Student: The target is an XRE family transcriptional regulator from Pseudomonadota: MFKNGMRPVHPGEVLREDFQSEMGFSAAALARALNVSTPTVNNILLERGGVSADMALRLAICLDTTPEFWLNLQTAYELRKAEQEHGDEIAAAVHRLVA

The starting binder is a nanobody, numbered sequentially along its chain: AVQLQASGGGFVQPGGSLRLSCAASGFPVYIYDIGWFRQAPGKEREFVSAIAPFSGSTYYADSVKGRFTISRDNSKNTVYLQMNSLRAEDTATYYCARALGLPPERLSLPRLYNVWGQGTQVTVSS

The predicted pose of the binder on its target:
């Protein structure tokens, strides 16, 4: 999976590119639909913050997805980033706990 | 550029098998729904199968259950449709498409898929 160079994708990129760009809504309009503040939405869109479970539920209702879609994007992003930034270091330092 | 490329169609006898491929470029395939649809001449585009993002849960139209298997190879960024026990009624142009984390009950709706591959022809005849 990770070894073939597939890049990490932040949930904010998906929100911008696959929803906002396609549907043409502003950050403020999305914030009103989600019943959250505009800065909360902007933090996700600018990839400064991740998607919480609360936000995943809101996004799922608002954008007609599963809530798991957003949480799984967040988890995959964090794992892929950690692997890129620390993967070799971790592989060198950590060993299998044999039975 | 975001693209899907369907391939693997061909001519096959009833009871035969084919494997279709849907290769994705520009995005990791495992983070989206990938669906297969088919269209016979004079008919509307029909849902065949889908694979969910991450979990890889699979879904099938009743007409293909037990005969078709959808799978995903993340290392090749490709989704496959293994078609066994093919029938004349399976003759169609097959398309793969991408959607955005759809609830399972919406997976059969082609209008909710935002990226489409070019079709590949499957012909089942004696």
């Amino acid at each position: 999976m990770f070894k073939n160079g597939m890049r990490p994708v932040h949930p904010g990129e998906v929100l911008r590119e696959d929803f906002q760009s396609e549907m043409g809504f502003s950050a403020a309009a999305l914030a009103r639909a989600l019943n959250v503040s505009t800065p909360t939405v902007n933090n996700i869109l600018l990839e400064r913050g991740g998607v919480s479970a609360d936000m995943a539920l809101r996004l799922a209702i608002c954008l007609d997805t599963t809530p798991e879609f957003w949480l799984n994007l967040q988890t995959a992003y964090e794992l892929r980033k950690a692997e890129q930034e620390h993967g070799d270091e971790i592989a060198a330092a950590v060993h299998r706990l044999v039975a | 550029a975001v693209q899907l490329q369907a391939s693997g169609g061909g001519f096959v006898q009833p009871g035969g098998s084919l494997r279709l491929s849907c290769a994705a470029s520009g995005f990791p395939v495992y983070i989206y729904d990938i669906g297969w649809f088919r269209q016979a001449p004079g008919k509307e585009r029909e849902f065949v199968s889908a694979i969910a993002p991450f979990s890889g849960s699979t879904y099938y139209a009743d007409s293909v259950k037990g005969r078709f298997t959808i799978s995903r190879d993340n290392s090749k960024n490709t989704v496959y449709l293994q078609m066994n026990s093919l029938r004349a009624e399976d003759t169609a142009t097959y398309y793969c498409a991408r959607a955005l984390g759809l609830p399972p009950e919406r997976l059969s709706l082609p209008r909710l898929y935002n990226v489409w591959g070019q079709g590949t022809q499957v012909t089942v005849s004696s």

Where do they meet?

Tutor: The site spans helices and loops. From the binder's CDR1 and CDR2, I31 lies against target V9 and L73, and F54 against target N72 and L73. Binder Y32, R98 and L100 gather around target D18, while CDR3 residues G101, P103 and R106 follow the target loop from D64 to T66. Every structure and binding outcome here is predicted, and none is measured.

Student: True or false: the P103H candidate would outperform the starting design.

Tutor: True, it is predicted to bind better, and it becomes the reference, our best design so far. Proline rests against target D64 and T65. Histidine lies against T65 and T66 and hydrogen-bonds to the T65 backbone. Loops often leave backbone groups available, and proline has no donor to offer them, so that bond plausibly explains the gain.

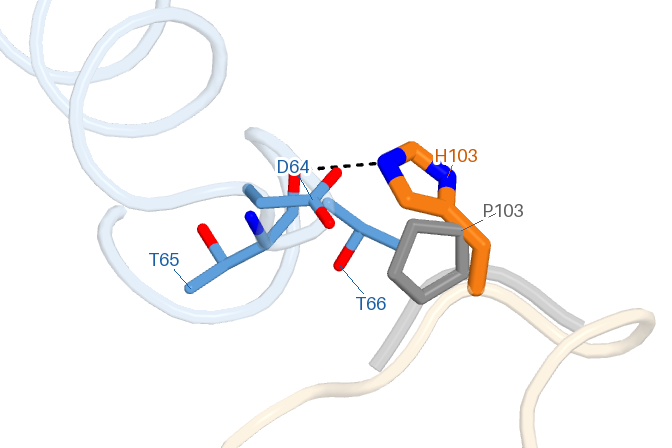
P103H is shown with the old side chain gray, the new one orange, and target D64, T65 and T66 blue. Only one of the repeated predictions is pictured each time, with dashes for its possible hydrogen bonds; only those that persist from model to model count as bonds in the text.

Student: Will the target be bound less tightly after L100I?

Tutor: No, more tightly in the prediction, so this replacement joins the reference. Isoleucine keeps leucine's contacts with target D18 and F19 and adds F69, which binder F54 now touches too. Branching nearer the backbone may fit these aromatic rings better.

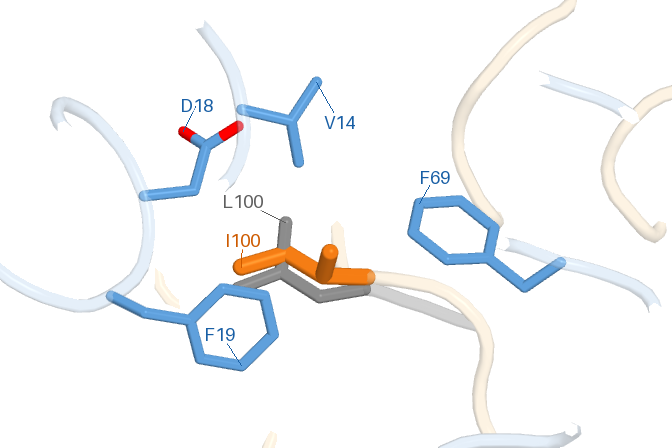
L100I is shown with target V14, D18, F19 and F69.

Student: Does F54N retain, exceed or fall short of the reference's binding?

Tutor: It is predicted to fall far short. Phenylalanine spans target F69, N72 and L73, whereas asparagine reaches only N72. A small polar amide probably leaves the hydrophobic part of this helix uncovered.

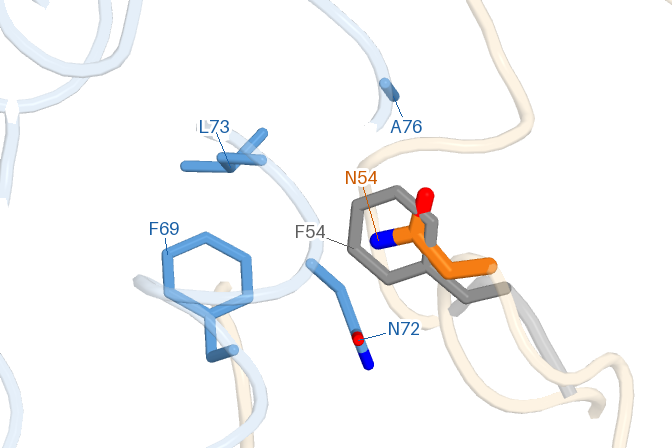
F54N is shown with target F69, N72, L73 and A76.

Student: Up, down or flat: how does Y30V with P53W affect binding?

Tutor: Predicted binding goes sharply down. In the reference, binder Y30 lies against target M6 and A76, and P53 in CDR2 just grazes target F69. Neither new side chain can be placed reliably, so the contacts cannot explain the loss or assign it to either replacement.

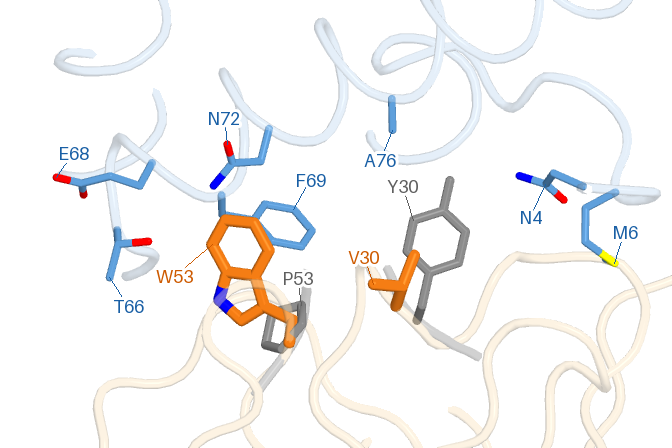
Y30V and P53W are shown with target N4, M6, T66, E68, F69, N72 and A76.

Student: Can H103R be regarded as beneficial?

Tutor: No, it is predicted to be inconsequential, and histidine stays. In this reference, histidine touches target D64, T65 and T66. Arginine gives up T66 and forms a salt bridge with D64. Both hydrogen-bond to the T65 backbone, which may be what matters most.

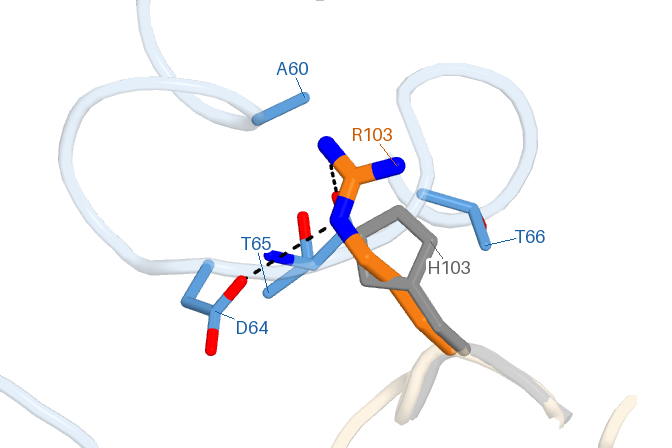
H103R is shown with target A60, D64, T65 and T66.

Student: True or false: P53V with I100P would outperform the reference.

Tutor: False, it is expected to underperform. Valine settles against target F69, and proline keeps isoleucine's partners, target D18, F19 and F69. Binder N114 gains a hydrogen bond to D18, but binder F54 loses its contact with F69. That loss, or proline's constraint on CDR3, could be responsible; the two replacements cannot be separated here.

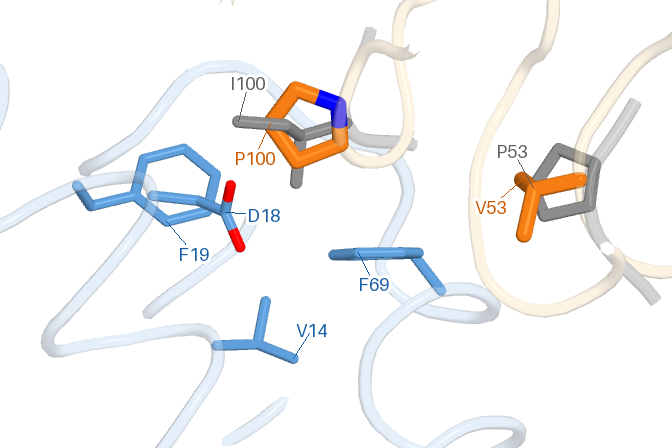
P53V and I100P are shown with target V14, D18, F19 and F69.

Student: Will the target be held less tightly after I31L?

Tutor: Yes, less tightly, as modelled. Both isomers touch target V9 and L73, and binder P28 even gains contact with target G5, so the contacts do not explain the decline. Isoleucine's shape may simply suit this spot better.

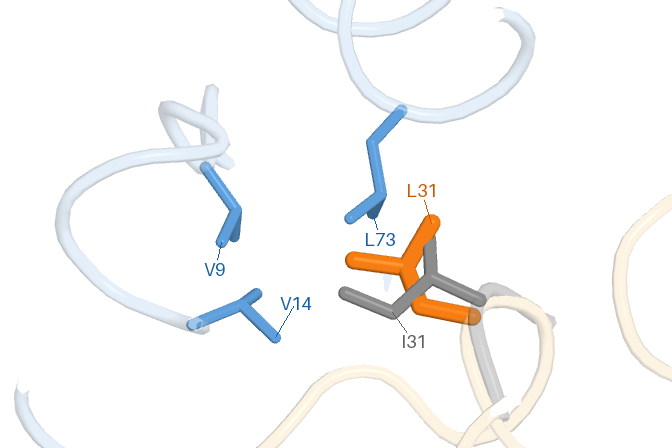
I31L is shown with target V9, V14 and L73.

Student: Does F54T with R106L match, exceed or fall short of the reference?

Tutor: Its computed binding falls far short. Threonine hydrogen-bonds to target N72 but loses the ring's contacts with F69 and L73. Leucine gives up arginine's salt bridge to target D64 and finds no lasting partner, and binder H103 also loses touch with D64. Lost hydrophobic cover and lost charge pairing may both contribute.

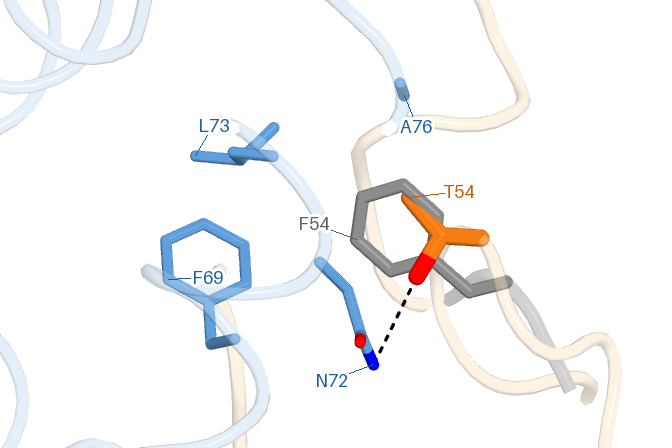
F54T is shown with target F69, N72, L73 and A76.

Student: Does binding go up, down or stay flat with Y32N?

Tutor: Down, by prediction. This CDR1 tyrosine leans on target D18 and hydrogen-bonds to it. Asparagine can form hydrogen bonds too, but it makes no consistent contact here, probably because it is too short.

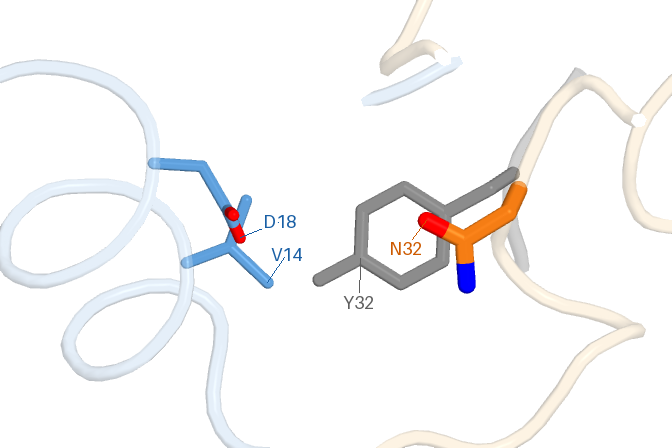
Y32N is shown with target V14 and D18.

Student: Is I100V with N114R beneficial for engaging the target?

Tutor: Yes, the pair is predicted to be beneficial, and both enter the reference. Valine, branched like isoleucine, keeps target D18, F19 and F69. Further along CDR3, asparagine only brushes D18, whereas arginine reaches target E22. A positive charge should suit that acidic area, though the contact here is packing rather than a salt bridge. Neither replacement can take the credit alone.

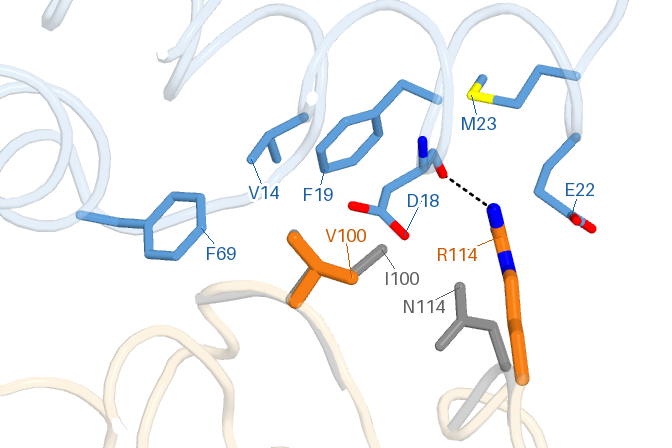
I100V and N114R are shown with target V14, D18, F19, E22, M23 and F69.

Student: True or false: V100L with H103R would outperform this new reference.

Tutor: False, it is predicted to underperform by a wide margin. Leucine keeps target D18 and F19 but misses F69. Binder F54 also loses F69, and binder Y30 loses target A76. Arginine again keeps the bond to the target's T65 backbone, trading T66 for a D64 salt bridge. Its earlier tie makes leucine the likelier cause.

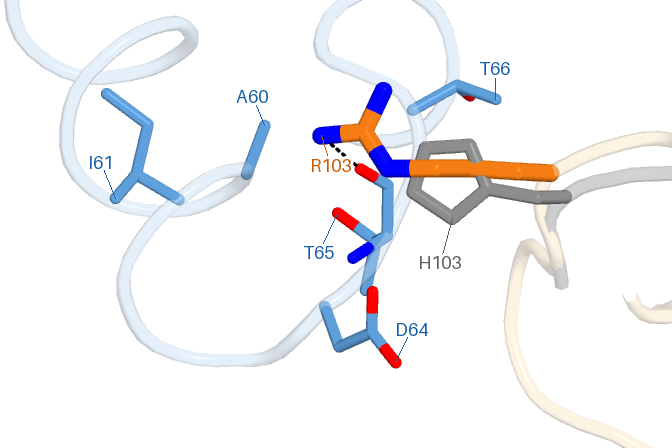
H103R is shown with target A60, I61, D64, T65 and T66.

Student: Will the target be bound less tightly after G26N with G101R?

Tutor: Yes, much less tightly in the prediction. CDR1 position 26 stays at the fringe, skimming target R7. Binder G101 has a backbone-to-backbone hydrogen bond with target T66; arginine loses it and lies against target F69. Binder H103 also loses T65 and T66, including its hydrogen bond, although binder R114 gains a salt bridge with target E22. Glycine may let the loops approach closely, but this pair does not isolate its role.

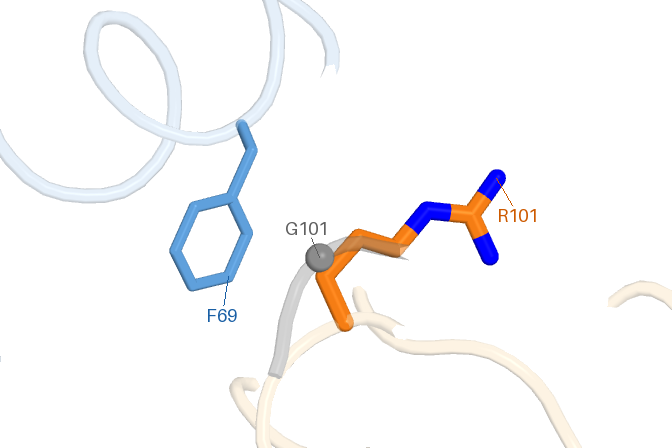
G101R is shown with target F69.

Student: Does H103R alone retain, exceed or fall short of the current reference's binding?

Tutor: It retains it, as computed, so histidine stays. Arginine preserves the bond to the target's T65 backbone and loses T66. Salt bridges form from it to target D64 and from binder R114 to target E22, with no clear net benefit. This tie points to V100L as the source of the large drop when the two are combined.

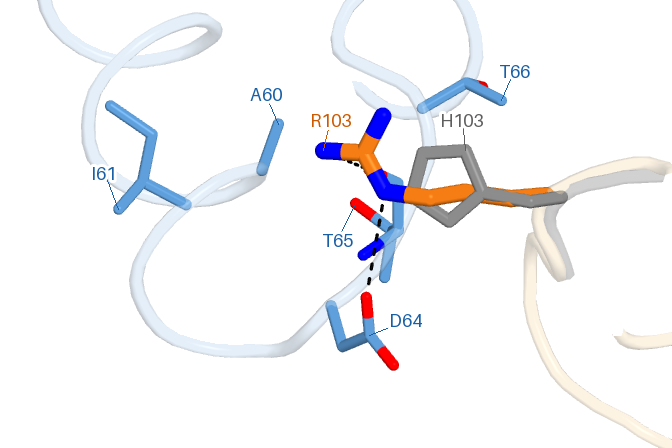
H103R is shown beside target A60, I61, D64, T65 and T66.

Student: Up, down or flat for Y32F?

Tutor: Predicted binding is flat, and the reference keeps tyrosine. Without the hydroxyl, the ring loses its hydrogen bond and packing with target D18 and meets target V14 instead. Taken with Y32N, this suggests that a ring reaching the target matters more than that particular bond.

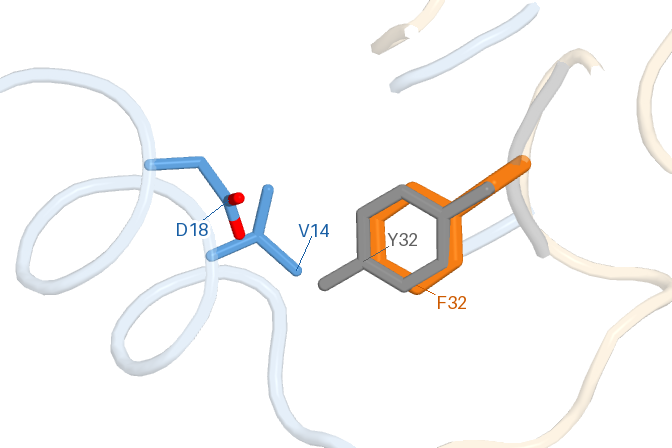
Y32F is shown with target V14 and D18.

Student: Can F54Y be considered beneficial?

Tutor: No, it is predicted to be detrimental. Tyrosine keeps target N72 and L73 but loses F69, and binder Y30 loses target A76. Accommodating the hydroxyl may shift the ring. Asparagine and threonine also miss F69, which suggests that this contact matters.

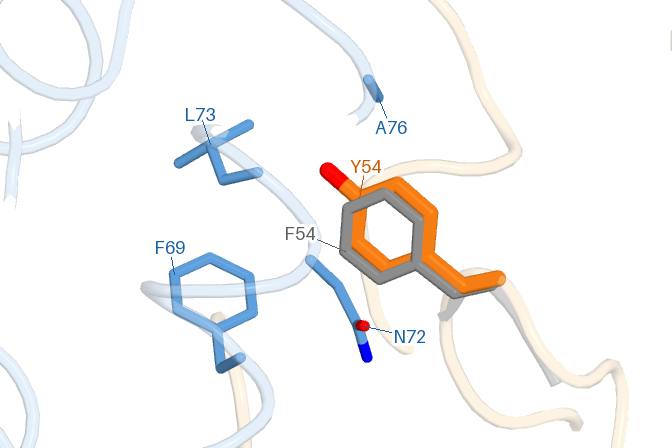
F54Y is shown with target F69, N72, L73 and A76.

Student: True or false: the I31W candidate would outperform the reference.

Tutor: False, its expected binding is far weaker. Tryptophan keeps target V9 but exchanges L73 for A76, which binder Y30 no longer touches. The bulky ring probably cannot occupy isoleucine's place and displaces its neighbour.

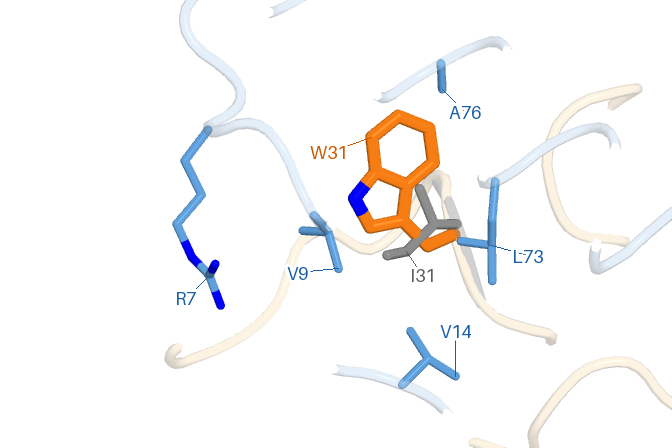
I31W is shown with target R7, V9, V14, L73 and A76.

Student: Which candidate is best overall?

Tutor: The one carrying L100V, P103H and N114R relative to the start. It is predicted to bind far better than the starting design, with a confidently modelled interface. Its sequence is: AVQLQASGGGFVQPGGSLRLSCAASGFPVYIYDIGWFRQAPGKEREFVSAIAPFSGSTYYADSVKGRFTISRDNSKNTVYLQMNSLRAEDTATYYCARAVGLHPERLSLPRLYRVWGQGTQVTVSS

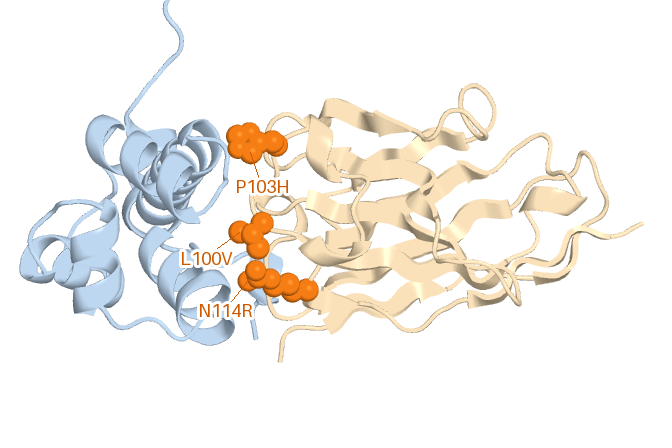
The final complex shows the target in pale blue and the binder in pale orange, with side chains that differ from the start as orange spheres.

Student: What does this target want from a binder?

Tutor: The predictions favor closely fitted hydrophobic side chains: isoleucine at binder position 31 against target V9 and L73, phenylalanine at 54 across target F69, N72 and L73, and valine or isoleucine at 100 reaching both target F19 and F69. At binder position 32, either tyrosine or phenylalanine serves.

Along the target's D64 to T66 loop, they favor backbone hydrogen bonds, made by glycine at binder position 101 and histidine or arginine at 103. The best candidate also sets binder R98, R106 and R114 against target D18, D64 and E22 respectively, though none of these arginines is tested alone.

They argue against leucine or tryptophan at binder position 31, a short polar residue at 32, small polar residues or tyrosine at 54, and leucine at 100. More tentatively, since the evidence comes from paired replacements, they discourage proline at 100, bulk at 101 and removing the charge at 106.